The target is ribosome maturation factor RimM from Candidatus Hepatoplasma crinochetorum.

Target sequence: MMQKQLVKKQNSLIWLGTIVNTHGLKGELRILSNSDDLNKSFKKGTKIFLEKNNVPLIVKNYRLHKNFVLIFFENIDTFEEALKLKNKKIYKEANLNIDEEFYLKDLINATVINDDQKSIGIVIDLLHQIAYESIIVKLFLNEKIINIPLVDEFFVDFDSKKHLVYVKVSEEFINESINE

Starting antibody Fv, heavy chain (HC) and light chain (LC), each numbered sequentially: VH: QVQLTESGPGLVAPSQSLSITCTVSGFSLTDFGVHWVRQPPGKGLEWLVVIYGYGDTAYNSALKSRLSISKDNSKSQVFLKMNSLQTDDTAMYYCARLVGDHYWGQGTTLTVSS VL: DIELTQSPATLSVTPGDSVSLSCRASQSVSFFLHWYQQKSHESPRLLIKYRYILASGIPSRFSGSGSGTDFTLSINSVETEDFGMYFCQQDGSDPRTFGGGTKLEIK

Co-folded model of the target and the binder:
């Protein structure tokens, strides 16, 4: 799956789990997490938000212990400070890393770059299909419309910072798509 | 920065021909189409013709018999010719790039009057 | 040719009012409908492309909606620089056509 759902109302916060207890006397916290990628969710420097308060905590380091993530946050250095966080739900910002995740709506108005590094068109809309998503592309050269499926055969990557969609499509694919 | 600039004769007598030039910069005519659009005084816009990157053209069918478009890619110029001018051809004539971000020239006024 | 009918022809408002401008196509143009602003003695300025996509540099008080044959340009809290002419344009069918325009003027 190449795209997480747009979270328009929640402003891009995703539930990661719950702080279930303290650990030791130096501010370490025991987290029960539902994340499938613990390193991406808890690596050093990651911003973690508490429920309702949206107060950012910065991950100092983490380690795994049985079914738990044991974590230190910056500026949480004592048992007393850690105890205040017990039973709080934690959240992360939606990941905008172009290597991992992006929102489908962010593809609109992106420039489409082919595997020969030529700019071929601009994304003007999305097409939601049962098995996959497609981008609707207006070609620069002839201003015709094609659909490009966002599947591994055709989709390479999205650079959200530069607003570029990288694809790999042949001239034959382009010509056939115009005729459809 | 993308720019388009029109130049033309300003005043032409009825039954004569219009020749106007669009000079572009900031992009290549082999990569993008250039359109001509006109606007009679106090009226709306009327699309006339396009020439695309490979030189393919499409014309407003109502005016096709009187219109001709060509280009010189090396000079970054697009040429519009319109024959058999009448007073109702009096308008502002624009060239434009109409894909991605849209860019319009400042326009050139044509008055058809005896 | 697809005829685009804009209404009203003139809309008089006070700055701060919110307004909606209508564009109706004689047959479906799907989502291939764009909105332009044109001030006196200026070239058209693209506001909205493909019914709802805000053009570069356009304030978020402008928005677009609709599909098929009925389209709306909305201006939330009109500012003094917004007065002028507004045109819709379709490129879903050749030839490309423009609406006759709506004049937005100060009341």
């Amino acid at each position: 799956m190449m795209q997480k759902q747009l979270v328009k109302k929640q402003n891009s916060l995703i539930w990661l789990g719950t702080i279930v207890n303290t650990h030791g006397l130096k501010g370490e916290l025991r987290i029960l997490s539902n994340s499938d990628d613990l390193n991406k969710s808890f690596k050093k420097g990651t911003k973690i938000f508490l429920e309702k308060n949206n107060v950012p905590l910065i991950v100092k380091n983490y380690r795994l212990h049985k079914n738990f993530v044991l974590i230190f946050f910056e500026n949480i250095d004592t048992f007393e400070e850690a105890l205040k966080l017990k039973n709080k739900k934690i959240y992360k910002e939606a990941n905008l890393n172009i290597d991992e995740e992006f929102y489908l709506k962010d593809l609109i108005n992106a420039t489409v770059i082919n595997d020969d590094q030529k700019s071929i068109g601009i994304v003007i809309d999305l097409l939601h299909q049962i098995a996959y998503e497609s981008i609707i592309v207006k070609l620069f050269l002839n201003e015709k419309i094609i659909n490009i499926p966002l599947v591994d055969e055709f989709f390479v990557d999205f650079d959200s910072k530069k607003h570029l969609v990288y694809v790999k499509v042949s001239e034959e694919f382009i010509n056939e798509s115009i005729n459809e | 920065q993308v720019q388009l600039t029109e130049s033309g004769p300003g005043l032409v007598a009825p039954s004569q021909s219009l020749s106007i030039t669009c000079t572009v910069s900031g992009f290549s005519l082999t990569d993008f189409g250039v359109h001509w659009v006109r606007q009679p005084p106090g009226k709306g816009l009327e699309w006339l013709v396009v020439i695309y990157g490979y030189g393919d053209t499409a014309y407003n069918s109502a005016l096709k018999s009187r219109l001709s478009i060509s280009k010189d890619n090396s000079k970054s110029q697009v040429f519009l010719k319109m024959n058999s001018l009448q007073t109702d051809d009096t308008a502002m004539y624009y060239c434009a790039r109409l894909v991605g971000d849209h860019y319009w020239g400042q326009g050139t006024t044509l008055t058809v009057s005896s | 040719d697809i005829e685009l009918t804009q209404s009203p022809a003139t809309l008089s408002v006070t700055p701060g009012d919110s307004v909606s401008l209508s564009c109706r196509a004689s047959q479906s143009v799907s989502f291939f409908l764009h909105w332009y602003q044109q001030k006196s003695h200026e070239s058209p300025r693209l506001l909205i492309k493909y019914r709802y996509i805000l053009a570069s540099g356009i304030p978020s008080r402008f928005s677009g909606s609709g599909s098929g044959t009925d389209f709306t340009l909305s201006i939330n809290s009109v500012e003094t620089e917004d007065f002028g002419m507004y045109f819709c344009q379709q490129d879903g069918s050749d030839p490309r056509t423009f609406g006759g325009g709506t004049k937005l003027e100060i009341k």

All structures and binding effects described here are computed, not measured.

Trial 1 changes G to A at HC position 33, in CDR-H1, where the glycine grazes target F140 and E143. By the model's reckoning, the variant is a weaker binder than the start, which remains the working design. The added methyl rests against target E143 and may crowd a carboxylate that HC H35 and LC R96 already hold.

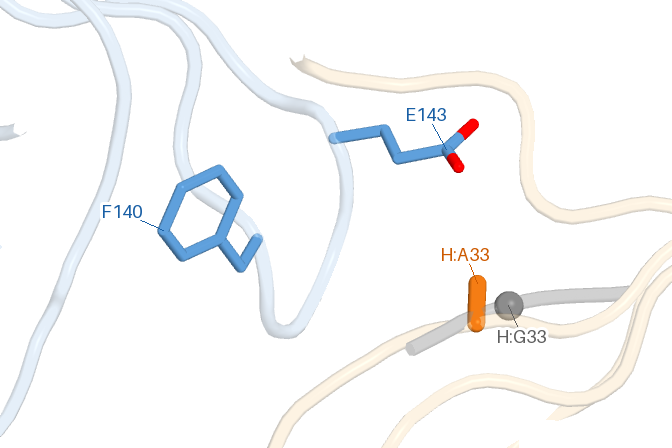
G to A at HC position 33, with the old residue in gray, the new one in orange and target F140 and E143 in blue. Dashes in these pictures mark polar contacts in a single prediction; the text counts only contacts that most of the models share.

Trial 2 changes H to F at HC position 102, a CDR-H3 residue with no lasting target contact. Binding is predicted to tighten, and the variant becomes the working design. The phenylalanine also stays clear of the target, but LC F32 now meets target I124. The benefit may be indirect, perhaps through how the loops settle.

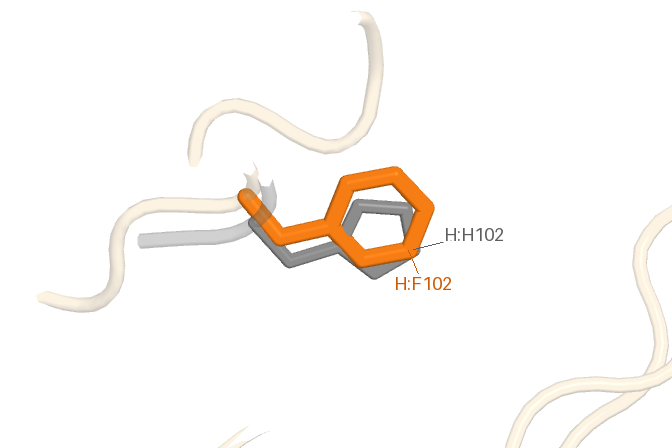
H to F at HC position 102, with no target residue near enough to draw.

Trial 3 changes V to I at HC position 99, where CDR-H3 lies against target K138, F140 and E143. The substitution is expected to be neutral and is not kept. Isoleucine retains K138 and F140 but loses E143, while LC Y50 gains packing and a hydrogen bond with target K138. These shifts may cancel.

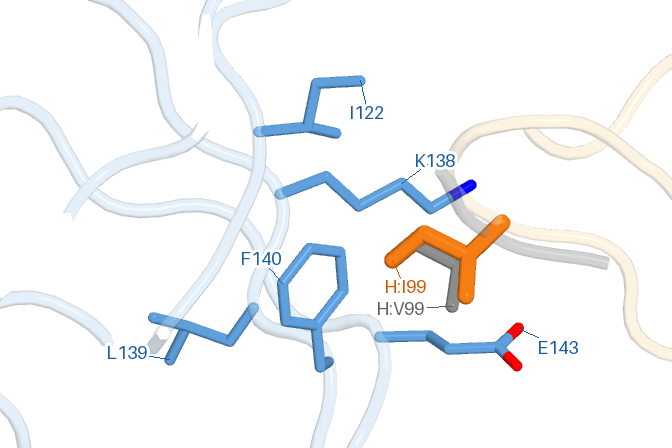
V to I at HC position 99, with target K138, F140 and E143.

Trial 4 changes Y to L at LC position 50, in CDR-L2, where the tyrosine leans on target I124. The model rates this a far weaker binder than the working design, and it is dropped. The complex cannot be placed reliably, so there are no new contacts to read. Hydrophobicity alone seems insufficient here, and a flat ring may matter.

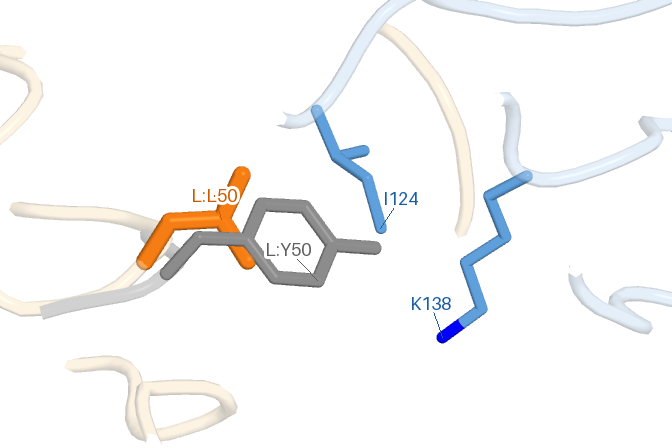
Y to L at LC position 50, with target I124 and K138.

Trial 5 changes D to G at HC position 31, a CDR-H1 residue that brushes target F140 and L141. Predicted binding is on par with the working design, so the aspartate stays. Glycine makes the same faint contacts, suggesting that the acidic side chain contributes little.

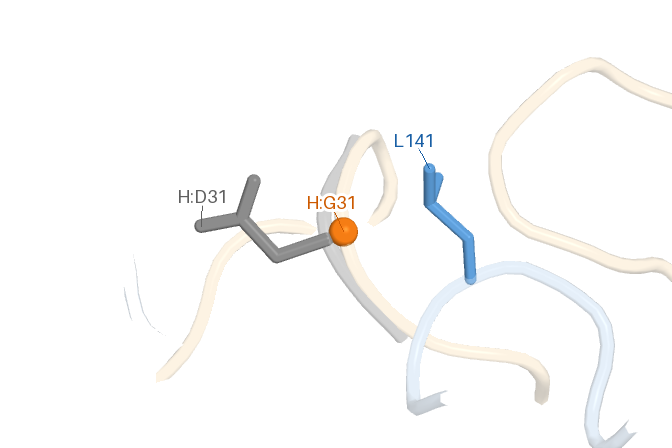
D to G at HC position 31, beside target L141.

Trial 6 changes K to Q at LC position 49, a framework residue that hydrogen-bonds to target N109. The substitution is predicted to harm binding and is set aside. Glutamine only skims N109, and the bond is gone. Although it can donate hydrogen bonds, it may lack the reach or charge that lysine brings.

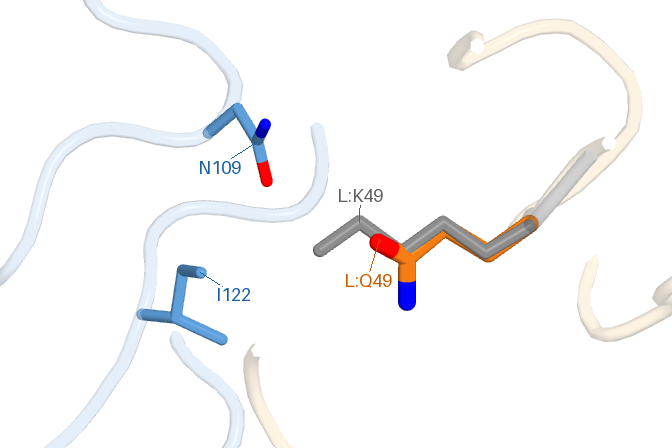
K to Q at LC position 49, with target N109 and I122.

Trial 7 changes Y to M at LC position 50, again replacing the ring against target I124. In the model's estimate, the variant binds far more weakly, and the tyrosine stays. No trustworthy arrangement of the complex emerges. Flexible methionine fares as poorly as branched leucine, which strengthens the inference that ring shape or a polar group matters here.

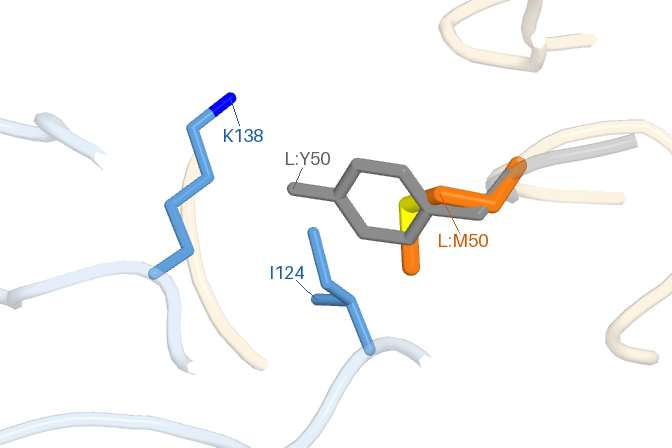
Y to M at LC position 50, with target I124 and K138.

Trial 8 changes Y to I at LC position 52, in CDR-L2, which in the working design lightly touches target M2, I108 and D125. Computed binding is looser, and the substitution is dropped. Isoleucine holds no steady contact, and its neighbors suffer too: LC R51 loses its salt bridge to target D125, and LC I53 comes away from target N109. A side chain that branches close to the backbone may disturb this loop.

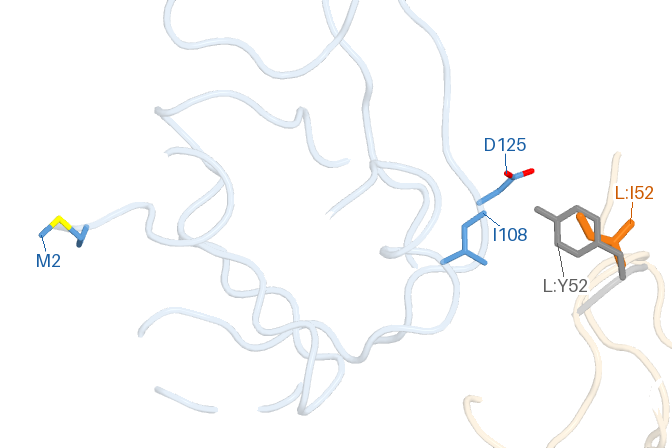
Y to I at LC position 52, with target M2, I108 and D125.

Trial 9 changes G to Y at HC position 53, where the CDR-H2 backbone hydrogen-bonds to the backbone of target L141. The substitution is expected to be highly detrimental and is not kept. The model finds no dependable binding geometry. Two backbones this close probably leave little room for a large ring, and the loop may also need glycine's conformational freedom.

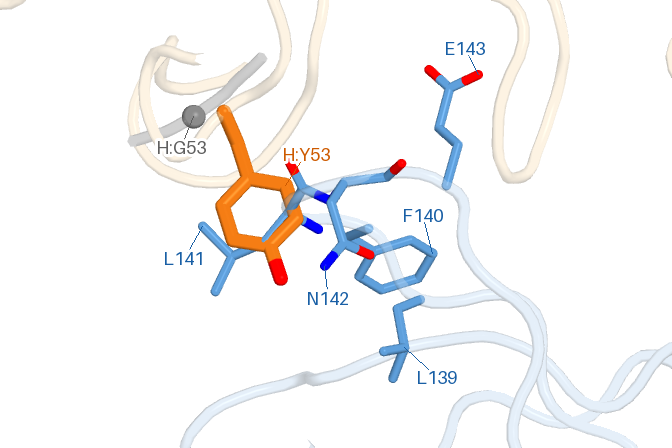
G to Y at HC position 53, laid onto the earlier design's pose, with target L139 through E143.

Trial 10 changes Y to H at LC position 50, whose ring rests on target I124. The model judges the variant a stronger binder, and it becomes the working design. Histidine keeps the I124 contact. Like tyrosine, and unlike leucine or methionine, it offers a flat ring capable of hydrogen bonding, which appears to suit this site. The contacts do not explain why it surpasses tyrosine.

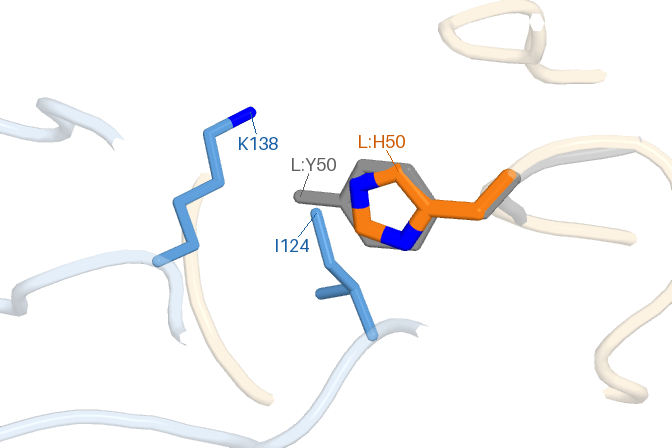
Y to H at LC position 50, with target I124 and K138.

Trial 11 changes L to E at HC position 98, a CDR-H3 residue in marginal contact with target K138 and E143. Binding is predicted to be far looser, so the leucine stays. Glutamate makes the same slight contacts, which leaves the cause unclear. It may put a charge where the loop needs nonpolar support, or repel target E143.

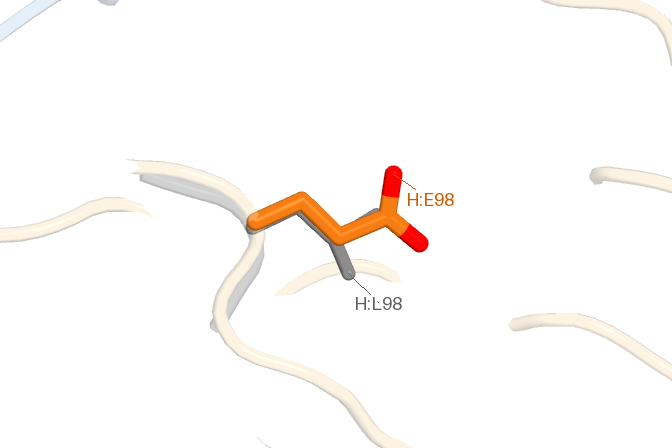
L to E at HC position 98, with no target residue near enough to draw.

Trial 12 changes Y to D at HC position 54, in CDR-H2, where the tyrosine lies against target L141. The substitution is predicted to benefit binding and joins the working design. Aspartate still meets L141, so that contact does not require a ring. No new bond accounts for the gain, though a short polar residue may suit the loop beside HC G53.

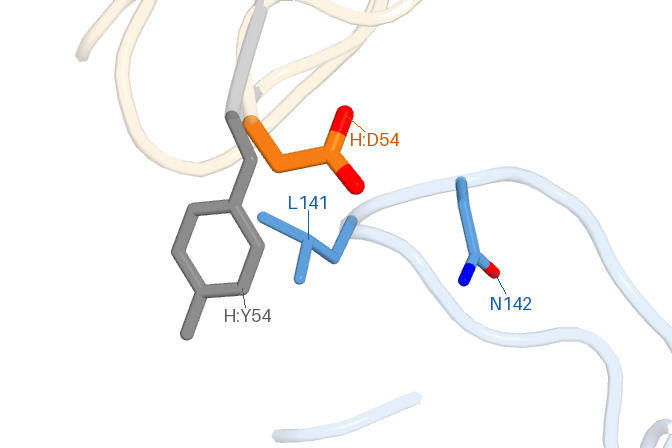
Y to D at HC position 54, with target L141 and N142.

Trial 13 changes Y to N at LC position 52, where the tyrosine now rests on target I108 and hydrogen-bonds to target D125. By the model's reckoning, the variant binds about as well as the working design, and it is not adopted. Asparagine makes no lasting contact, but its neighbors keep theirs. This suggests that isoleucine's cost came from disturbing the loop more than from removing tyrosine, although the two trials start from different designs.

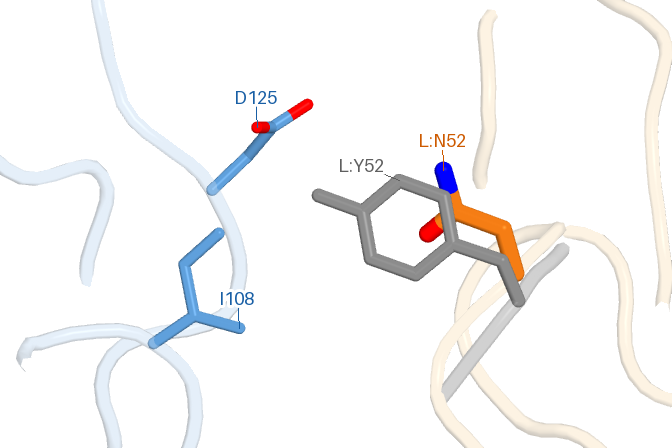
Y to N at LC position 52, with target I108 and D125.

Trial 14 changes F to I at LC position 31, in CDR-L1, where the ring covers target I124, D125 and I136. Modelled binding is roughly level, and the phenylalanine stays. Isoleucine keeps I124 and D125 but loses I136, and LC Y52 loses its hydrogen bond to target D125. A smaller hydrophobic side chain apparently suffices.

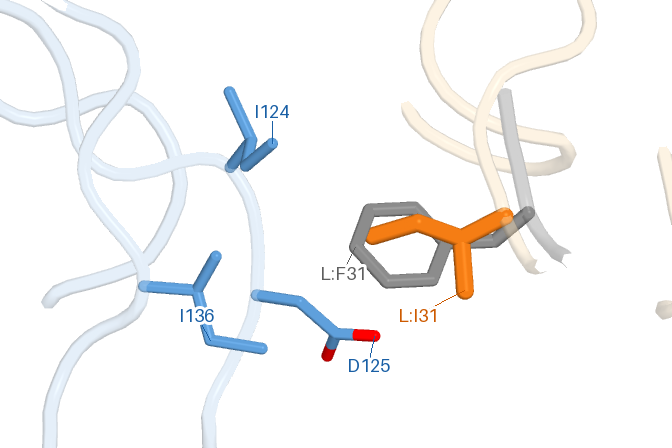
F to I at LC position 31, with target I124, D125 and I136.

Trial 15 changes I to Y at LC position 53, a CDR-L2 residue nestled against target I108, N109 and I124. The predicted effect is neutral, and the substitution is not carried forward. Tyrosine keeps I108 and trades the other two for packing and a hydrogen bond with target D125, while LC Y52 loses its own bond there. Exchanging one partner of D125 for another probably yields no net gain.

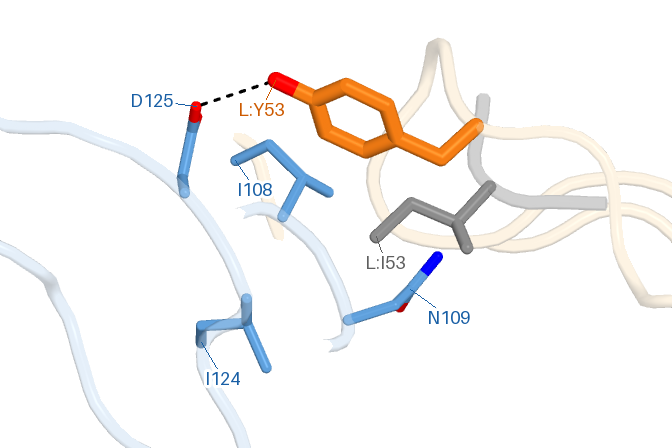
I to Y at LC position 53, with target I108, N109, I124 and D125.

Trial 16 changes Y to F at HC position 52, in CDR-H2, whose ring lies along target N142 and E143. The model finds the variant about as good a binder, and the tyrosine stays. Both contacts survive, suggesting that the ring does the work and the hydroxyl is dispensable.

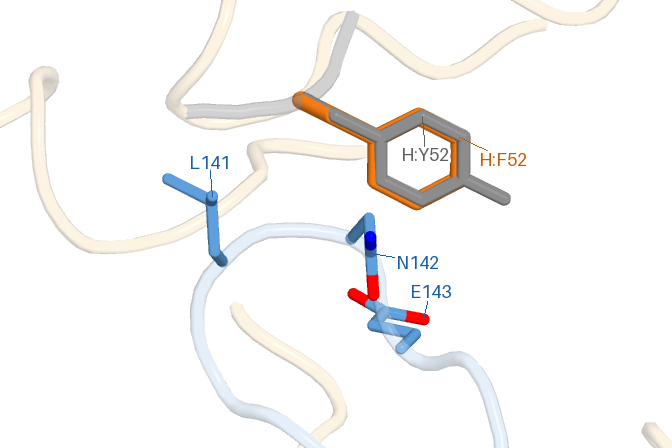
Y to F at HC position 52, with target L141, N142 and E143.

Trial 17 changes D to Q at HC position 31, whose backbone now hydrogen-bonds to that of target L141. Predicted binding is on par with the working design, which is retained. Glutamine preserves the bond. Together with the earlier glycine result, this suggests that the side chain matters little here.

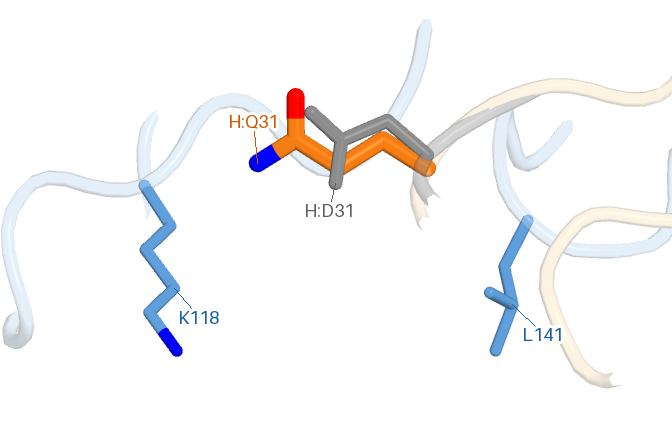
D to Q at HC position 31, with target K118 and L141.

The best design carries H to F at HC position 102, Y to H at LC position 50 and Y to D at HC position 54. It is predicted to bind far better than the start, with a confidently modelled interface.

Final sequence: VH: QVQLTESGPGLVAPSQSLSITCTVSGFSLTDFGVHWVRQPPGKGLEWLVVIYGDGDTAYNSALKSRLSISKDNSKSQVFLKMNSLQTDDTAMYYCARLVGDFYWGQGTTLTVSS VL: DIELTQSPATLSVTPGDSVSLSCRASQSVSFFLHWYQQKSHESPRLLIKHRYILASGIPSRFSGSGSGTDFTLSINSVETEDFGMYFCQQDGSDPRTFGGGTKLEIK

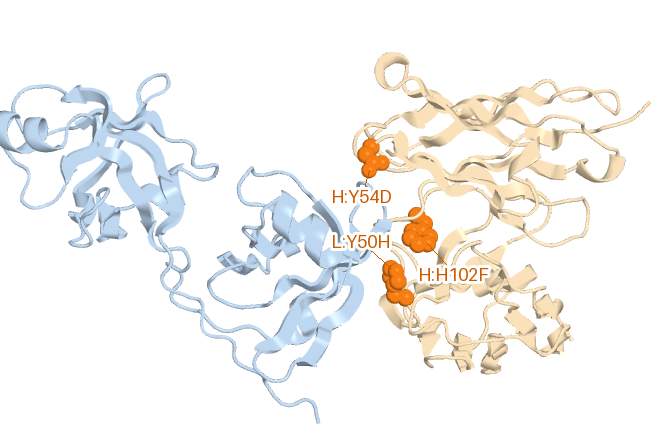
The final complex, with the target in pale blue, the binder in pale orange and the substituted side chains as orange spheres.

For this target, the predictions favor hydrophobic packing flanked by matched polar partners. LC F31, F32, H50 and I53 gather around target I124. Of the residues tried at LC position 50, a polar ring does best, especially histidine, whereas LC positions 31 and 53 each accept another bulky side chain. Salt bridges join LC R51 to target D125, LC D91 to target K138 and LC R96 to target E143, which also hydrogen-bonds to HC H35, though none of these binder residues is varied. Lysine is favored over glutamine at LC position 49 for reaching target N109.

Along target F140 to E143, the predictions favor a close approach: glycine at HC positions 33 and 53, an aromatic ring at 52, aspartate over tyrosine at 54, and valine or isoleucine at 99, with HC F32 against target F140. Away from direct contact, phenylalanine is preferred to histidine at HC position 102. The predictions argue against added bulk at those two glycines, aliphatic side chains at LC position 50, isoleucine at LC position 52 and an acidic residue at HC position 98.